# Antibody substitutions against a Bacteroidales DUF4248 protein

The target was a DUF4248 domain-containing protein from Bacteroidales, possibly just one domain of it: MRQTKCIIVHLTGKRKTLAFGSIAAIFHHLTPEQVGCGYDYLRRAGLSGGGTVVTKRAIIQQTTLLTAPRGAGDGADD

The starting binder was an antibody Fv: VH: QVQLVQSGAEVKKPGASVKVSCKAFGYTFTDYSIHWVRQAPGQGLEWVGWISPKPGATNYAQKFQGRVTMTRDTSISTAYMELSRLRSDDTAVYYCARADLDSTTLGIWGQGTMVTVSS VL: DIQMTQSPSSVSASVGDRVTIACRASESVDDDLNWYQQRPGKAPQLLIYAADNLESGVPSRFSGSGSGTDFTLTINSLQPEDFATYYCQQNYLIPWTFGGGTKLEIK

Structure prediction before any mutation:
Amino acid sequence: MRQTKCIIVHLTGKRKTLAFGSIAAIFHHLTPEQVGCGYDYLRRAGLSGGGTVVTKRAIIQQTTLLTAPRGAGDGADD
Amino acid sequence: QVQLVQSGAEVKKPGASVKVSCKAFGYTFTDYSIHWVRQAPGQGLEWVGWISPKPGATNYAQKFQGRVTMTRDTSISTAYMELSRLRSDDTAVYYCARADLDSTTLGIWGQGTMVTVSS
Amino acid sequence: DIQMTQSPSSVSASVGDRVTIACRASESVDDDLNWYQQRPGKAPQLLIYAADNLESGVPSRFSGSGSGTDFTLTINSLQPEDFATYYCQQNYLIPWTFGGGTKLEIK
């Protein structure tokens, strides 16, 4: 089982939730105004230590994306 | 009053570079992203990219990746867009615009800078 | 990238008319759809954000509607100053993209 970092951004005013592979990935798709904070703030916020960041527009948390080994999770033999 | 003032018109030859400035007034420059949008004569609006003035993070439309560089000087509240290897279809008015906190889109626009690329 | 398609590309109308302009996104942008007005020789101005919110100072004869992929700008009782080009734009995901524009001309 492979463990991959995943950052969840809940845009509270929009009831929209997006998942990103890194803090940098967030800002390839959303602006700081949309998120309610910037890259440096998030980088320093301790997300990897279980911290939750709350802004005016979002709730941001890091978690682990759990995946199956390639091919093993399908459960089907073809 | 919140205002963006851009540098003057430029005439360039193909292959050259141009650097357009955008000076901000009336607000804390480092609190807001600056976007760049261009408009070829008689054509629509095209998003070029954006820069966060702090820490200077950027993102560019794929079409411009490798030719555009967005920078800023926070000490004089000024954003810059440099476009290199100019060609005739880069002839356009280039706008800077500030993203607003309420709308999260482009509520404040500069007056535009005409860049003409001709041989 | 999310493509934005506007229709019609131009429209002729008279003062007092009601005009409707359509915008379609190639994939859902939720309500992250904005409208801009551009008068000849001027920078664009934000008119409507988040599909149906009027920017401060925008007259109530302007309204926006829609969500997902299909959006509409409506201008009731056209005034002389409304003859301009109108653009939709999505800010759901970077890169932000604009529609091709709709030129509103006096008949």
């Amino acid at each position: 089982m492979r463990q991959t970092k995943c950052i969840i951004v809940h845009l509270t005013g929009k009831r929209k939730t997006l998942a990103f592979g890194s803090i940098a990935a967030i800002f390839h798709h959303l602006t700081p105004e949309q998120v309610g904070c910037g890259y440096d703030y998030l980088r320093r916020a301790g997300l990897s230590g279980g911290g939750t960041v709350v802004t005016k527009r979002a709730i941001i948390q890091q978690t682990t994306l759990l995946t199956a080994p390639r091919g093993a999770g399908d459960g089907a033999d073809d | 009053q919140v205002q963006l003032v851009q540098s003057g018109a430029e005439v360039k030859k193909p292959g050259a570079s141009v650097k357009v400035s955008c000076k901000a007034f009336g607000y804390t420059f480092t609190d807001y992203s600056i976007h760049w949008v261009r408009q070829a004569p008689g054509q629509g609006l095209e998003w070029v990219g954006w820069i966060s003035p702090k820490p200077g993070a950027t993102n560019y439309a794929q079409k411009f990746q490798g030719r555009v560089t967005m920078t800023r000087d926070t000490s004089i509240s000024t954003a810059y867009m440099e476009l290199s290897r100019l060609r005739s279809d880069d002839t356009a008015v280039y706008y800077c615009a500030r993203a607003d906190l309420d709308s999260t889109t482009l509520g404040i626009w500069g007056q535009g800078t005409m860049v003409t690329v001709s041989s | 990238d999310i493509q934005m398609t506007q229709s019609p590309s131009s429209v002729s109308a008279s003062v007092g008319d009601r005009v409707t302009i359509a915008c379609r996104a190639s994939e859902s942008v939720d309500d992250d759809l904005n409208w801009y007005q551009q008068r000849p020789g001027k920078a664009p101005q934000l008119l409507i954000y988040a599909a149906d919110n009027l920017e401060s100072g925008v007259p109530s004869r302007f309204s926006g509607s829609g969500s997902g992929t299909d959006f509409t700008l409506t201008i009731n009782s056209l005034q002389p100053e409304d003859f301009a080009t109108y653009y939709c734009q999505q800010n759901y995901l970077i890169p932000w993209t604009f529609g091709g524009g709709t030129k509103l001309e006096i008949k």

HC and LC mark the antibody's heavy and light chains, and numbering runs sequentially along each chain rather than following an antibody scheme. All structures and binding outcomes here were computed, not measured.

The site centered on target residues H28 to Q34, a mostly helical stretch. HC S33, A99, L101 and T104 gathered around target E33, while HC W50 and LC W96 lay against target T31. The CDR-H3 backbone hydrogen-bonded to target R57, and aspartates in CDR-L1 formed salt bridges with target K14 and K16. Each trial was built on the running best, initially this Fv, and compared with it.

## The loops around target T31, E33 and the lysines

Trial 1, LC L93F + LC W96Y, underperformed in silico by a wide margin. LC L93 had only grazed target H29 and L30, whereas LC W96 had rested against target T31. Tyrosine is aromatic but smaller than tryptophan, so it may have covered that surface poorly, although the phenylalanine could also have contributed. The variant could not be placed reliably on the target, leaving its new contacts unknown.

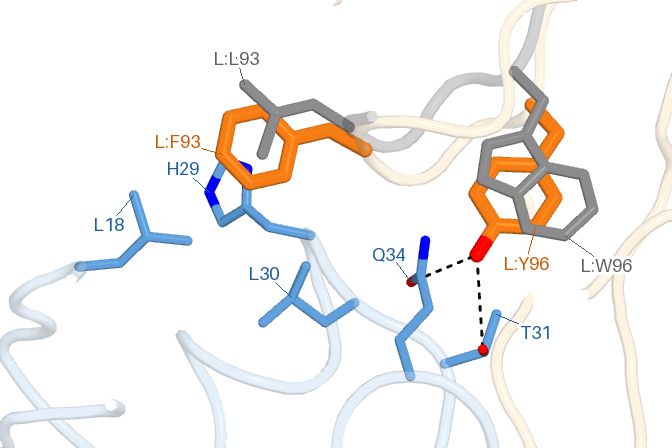
LC L93F + LC W96Y near target H29, L30, T31 and Q34, with old side chains in gray, new ones in orange and target residues in blue. Throughout, dashed lines are the polar contacts of just the one model drawn; the discussion ignores those that don't recur across predictions.

Trial 2 combined HC Y32L + HC S33Y and was computed to be unfavorable. HC Y32 had been peripheral, but HC S33 had hydrogen-bonded to target E33 through both its backbone and its side chain. Tyrosine carries its hydroxyl much farther out than serine, which plausibly spoiled that geometry. No dependable model of the complex emerged to confirm this.

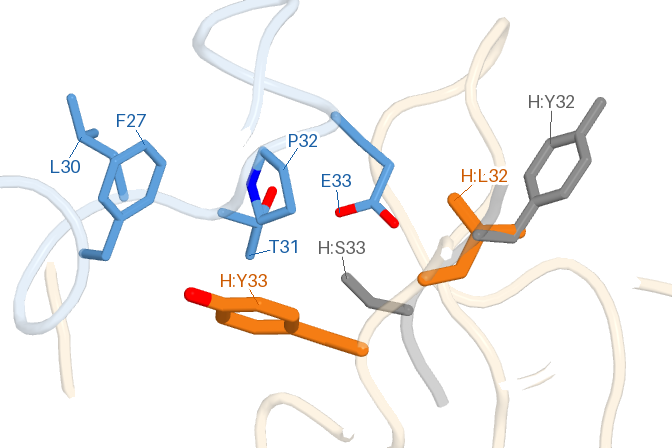
HC Y32L + HC S33Y beside target T31, P32 and E33.

In trial 3, HC S33N + LC D32W strongly underperformed in silico. The pair replaced the serine hydroxyl facing target E33 and removed a carboxylate that had paired with target K14 and K16. A bulky, neutral indole cannot form those salt bridges. Either change could have been costly, and the bound arrangement was too uncertain to say more.

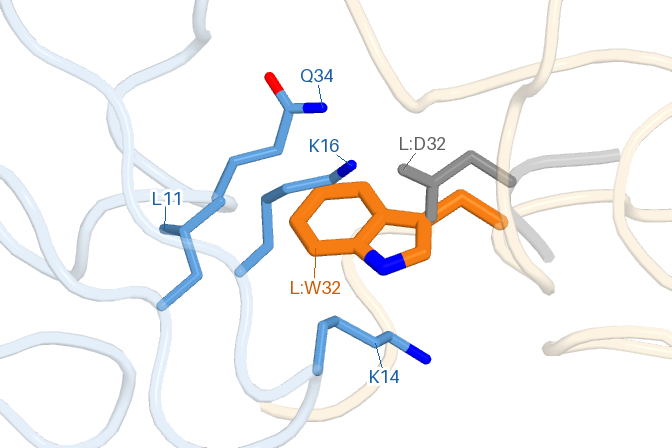
LC D32W with target L11, K14, K16 and Q34.

Trial 4 made LC W96L alone, and the substitution was computed to be highly unfavorable. Leucine kept the position hydrophobic but gave up the broad, flat ring that had met target T31. Although no trustworthy pose was obtained, the result suggested that hydrophobicity alone was not enough here.

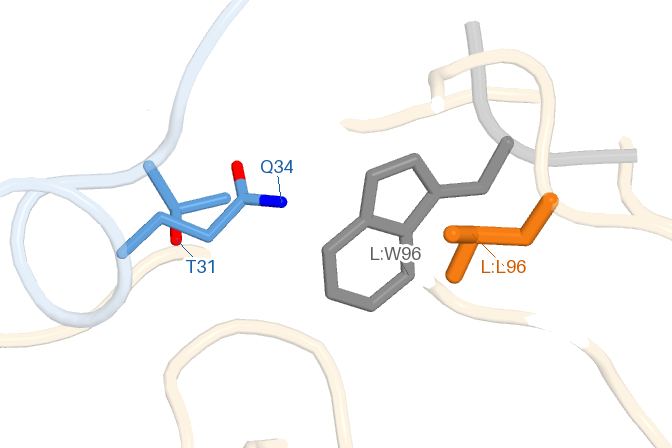
LC W96L next to target T31 and Q34.

HC N59Q + HC L101Q, in trial 5, underperformed the running best heavily in silico. HC N59 had hydrogen-bonded to target H28, and HC L101 had leaned on target E33 while its backbone bonded to target R57. The longer amide at HC 59 may have overshot its partner, or a polar side chain at HC 101 may have packed less well. The new contacts could not be assigned.

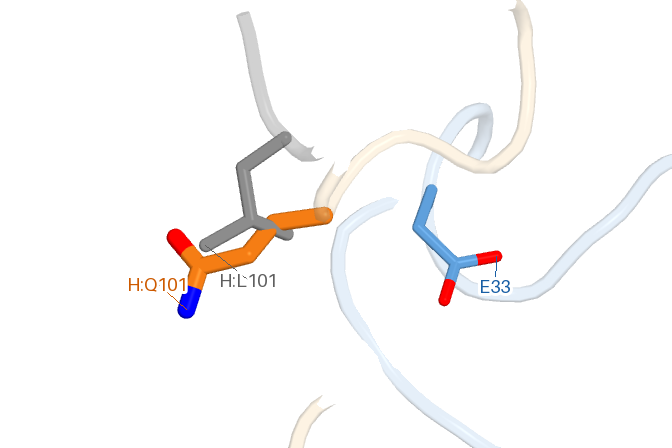
HC L101Q near target E33, with the variant superimposed on the earlier design's pose.

## The light chain's CDR-L1 and CDR-L3

For trial 6, LC D32N + LC L93P, the computed effect was very unfavorable. Asparagine preserves the approximate shape of aspartate but lacks the charge that had attracted target K14 and K16. LC L93 had made little contact, yet proline restricts the backbone and could have distorted CDR-L3, whose neighboring residues met the target directly. With no reliable complex, these explanations could not be separated.

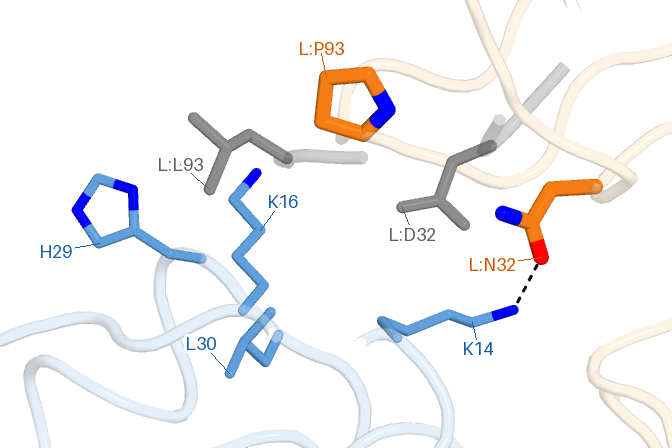
LC D32N + LC L93P alongside target K14, K16, H29 and L30.

Trial 7 introduced LC Y92E + LC W96S and underperformed in silico. LC Y92 had lain against target K16, and LC W96 against target T31. Glutamate near a lysine could in principle form a salt bridge, but the model was too uncertain to show one. Any such benefit apparently failed to offset the loss of the aromatic rings.

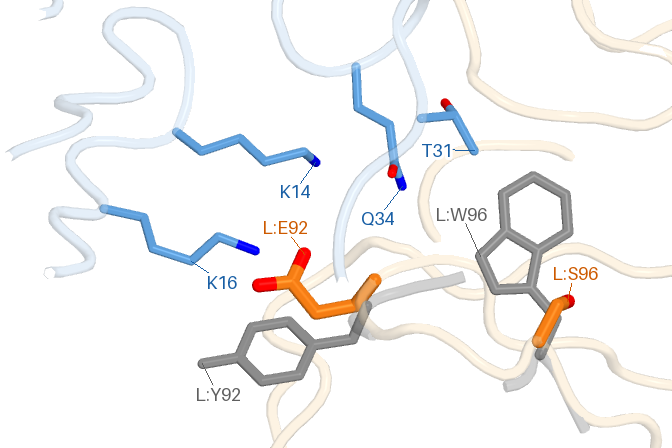
LC Y92E + LC W96S overlaid on the earlier design's pose, with target K14, K16, T31 and Q34.

LC W96R, the sole substitution in trial 8, was computed to be unfavorable. It put a flexible, charged side chain where the indole had covered target T31, and no convincing pose resulted. The penalty was smaller than for leucine, which again suggested that tryptophan contributed something beyond hydrophobicity, perhaps its reach and flat shape.

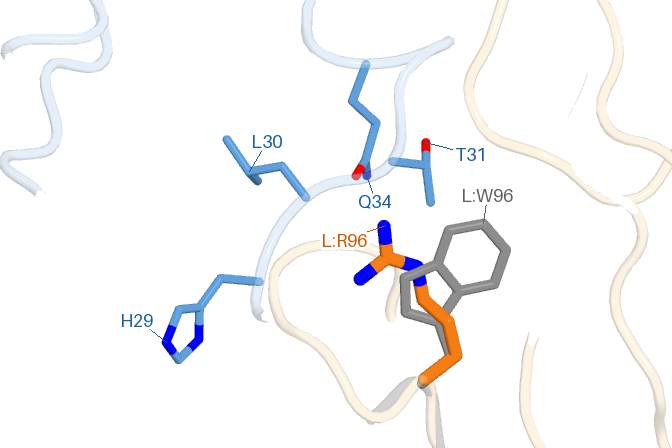
LC W96R placed on the earlier design's pose, near target H29, L30, T31 and Q34.

## Along target H28 to Q34

Trial 9 tested HC S33N by itself, and it underperformed sharply in silico. This substitution could therefore do serious harm without LC D32W, its partner in trial 3. Asparagine can donate hydrogen bonds, but its amide probably could not meet target E33 from where the serine hydroxyl had sat. Its placement remained unresolved. Bulk alone seemed an incomplete explanation, since the tyrosine variant in trial 2 had lost less.

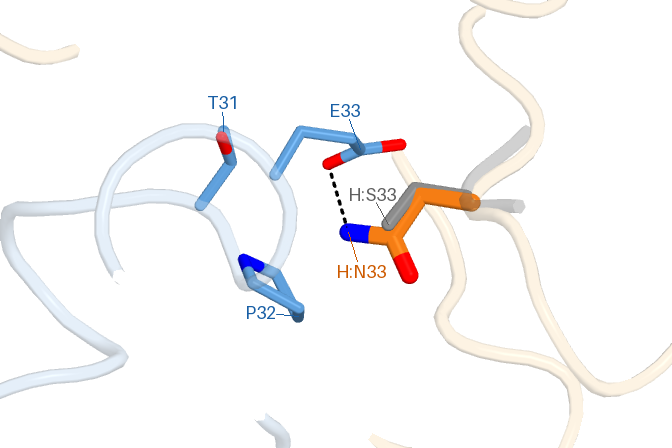
HC S33N facing target T31, P32 and E33.

Trial 10, HC T104I + LC I94F, was computed to be roughly neutral and was not carried forward. Isoleucine at HC 104 touched target E33, Q34 and R57 just as threonine had. Phenylalanine at LC 94 spread across target H28, H29 and T31, but the main-chain hydrogen bond with H29 disappeared. Broader packing may have balanced the lost bond.

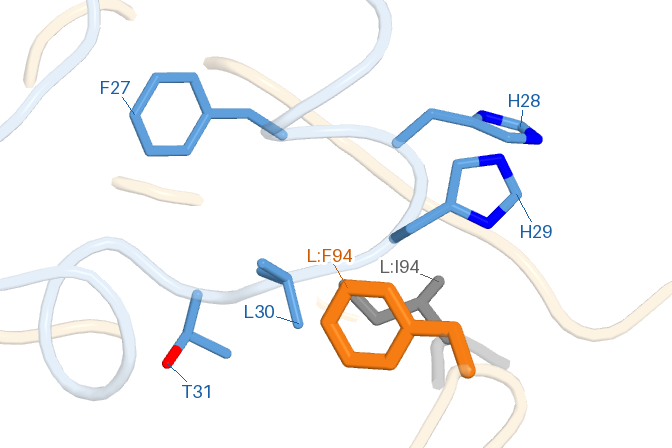
LC I94F against the target stretch from F27 to T31.

In trial 11, HC A99I + LC D30E was computed to be strongly unfavorable. The small methyl group of HC A99 had sat against target E33, while LC D30 had scarcely reached target K16. Crowding of E33 by isoleucine seemed the likelier cause, since the light-chain change kept its charge. Neither was tested alone, however, and the variant had no well-defined binding pose.

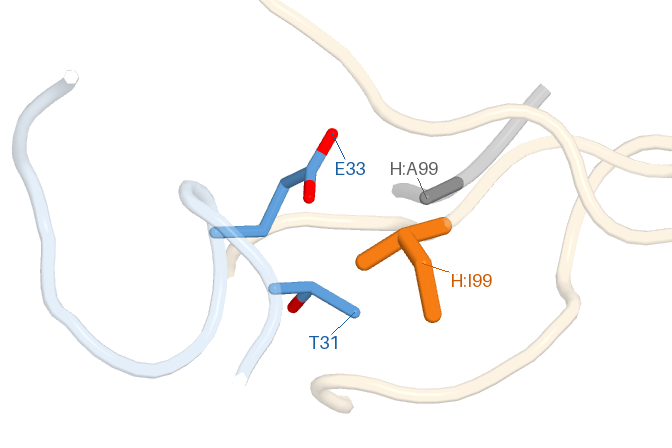
HC A99I beside target T31 and E33.

Trial 12 paired HC L101E + LC N91H, which greatly underperformed in silico. HC L101 had contacted target E33, so glutamate there risked charge repulsion, though lost nonpolar packing would also fit the glutamine variant in trial 5. LC N91 had bonded to target Q34 through its backbone, which a histidine ring might have displaced. The prediction gave no usable view of either new side chain, and the starting Fv remained the running best.

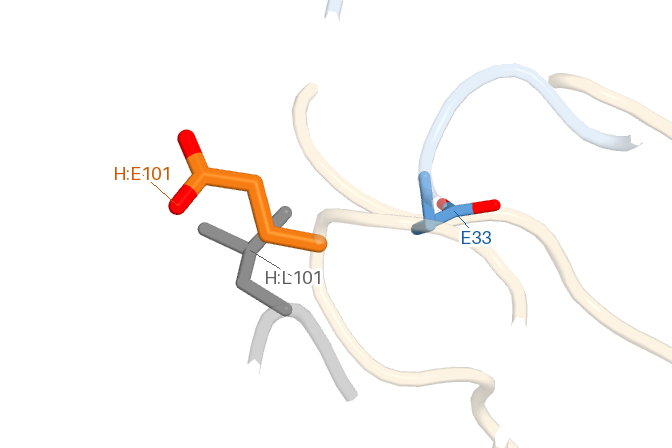
HC L101E and target E33, with the variant mapped onto the earlier design's pose.

## CDR-H2 and target D40

Trial 13, HC P55D, outperformed the starting Fv in silico and became the running best. Proline had only brushed target D40, whereas aspartate made fuller contact with it. That also brought negative charges close together, so the contacts did not readily explain the gain. One possibility was that removing proline let the loop settle more comfortably.

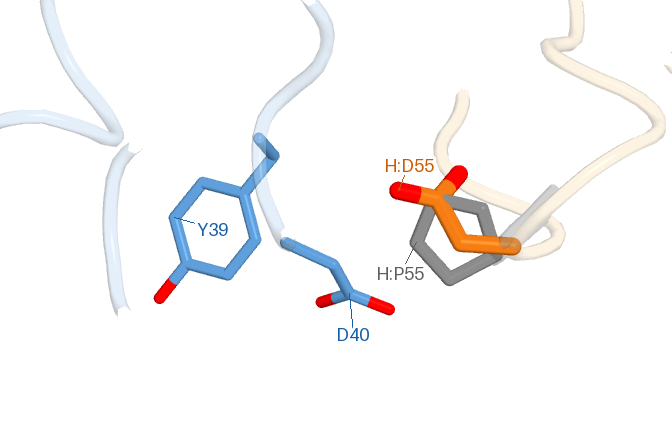
HC P55D near target Y39 and D40.

## CDR-H1 and CDR-L3

Trial 14 added HC S33T + LC Y92T to the design carrying HC P55D. The pair was computed to be favorable, and both were kept. HC T33 retained serine's backbone and side-chain hydrogen bonds to target E33 and added packing against target P32 and E33. Unlike asparagine or tyrosine, threonine holds a hydroxyl at the same reach as serine, which probably explained its fit.

On the light chain, T92 exchanged tyrosine's packing against target K16 for a hydrogen bond to it, and LC D30 gained a salt bridge with the same lysine. Both sites changed together, so neither could take sole credit.

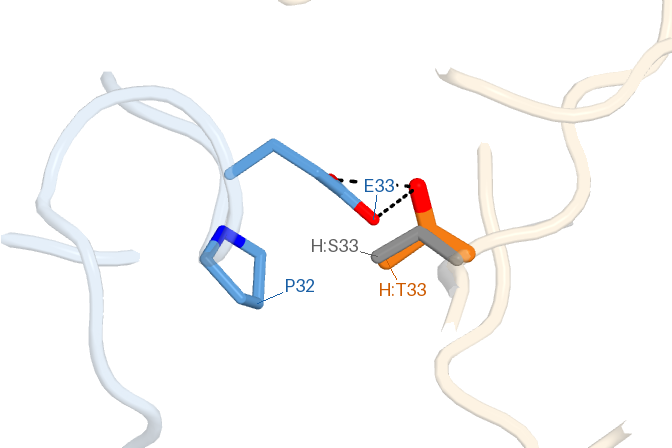
HC S33T with target P32 and E33.

With HC Y32H + LC I94T, trial 15 outperformed the running best in silico and replaced it. HC H32 stayed at the fringe of target E33, much like the tyrosine. LC T94 kept the main-chain hydrogen bond and packing with target H29, gave up packing against target L30, and bonded to the backbone of target H28. Its hydroxyl offered chemistry that isoleucine and phenylalanine lacked. Elsewhere, HC D55 gained a hydrogen bond to the backbone of target D40. These polar contacts plausibly helped, though the substitutions were not tested separately.

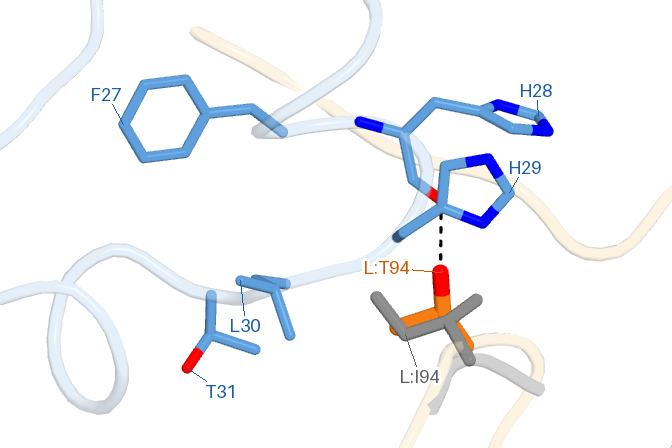
LC I94T beside target F27, H28, H29, L30 and T31.

## The whole interface

The overall best design carried HC Y32H + HC S33T + HC P55D + LC Y92T + LC I94T: VH: QVQLVQSGAEVKKPGASVKVSCKAFGYTFTDHTIHWVRQAPGQGLEWVGWISPKDGATNYAQKFQGRVTMTRDTSISTAYMELSRLRSDDTAVYYCARADLDSTTLGIWGQGTMVTVSS VL: DIQMTQSPSSVSASVGDRVTIACRASESVDDDLNWYQQRPGKAPQLLIYAADNLESGVPSRFSGSGSGTDFTLTINSLQPEDFATYYCQQNTLTPWTFGGGTKLEIK

It far outperformed the starting Fv in silico, and its interface was predicted with moderate confidence.

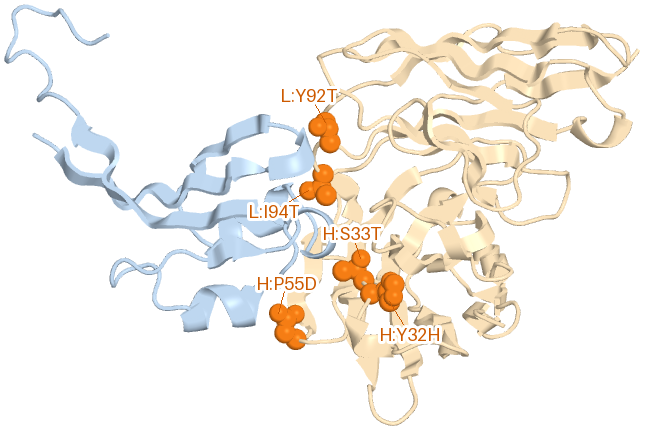
The whole final complex, with the target in pale blue, the binder in pale orange and side chains that differ from the start as orange spheres.

At the center of the site, the predictions favored a short hydroxyl-bearing side chain at HC 33 for target E33, with threonine in the best design, and tryptophan at LC 96 against target T31. Single substitutions supported the importance of both positions. The best design also kept a small alanine at HC 99, leucine at HC 101 and the untested HC W50, along with backbone hydrogen bonds from CDR-H3 to target R57 and from LC N91 to target Q34.

Around that center, the favored design was polar. Aspartates at LC 30 to 32 met target K14 and K16, threonines at LC 92 and 94 bonded to target K16 and H28, HC N59 also reached H28, and aspartate was preferred to proline at HC 55.

The predictions argued most directly against asparagine at HC 33 and leucine or arginine at LC 96. On the weaker evidence of paired substitutions, they also discouraged enlarging HC 99, making HC 101 polar or acidic, removing the charge at LC 32, and placing proline at LC 93.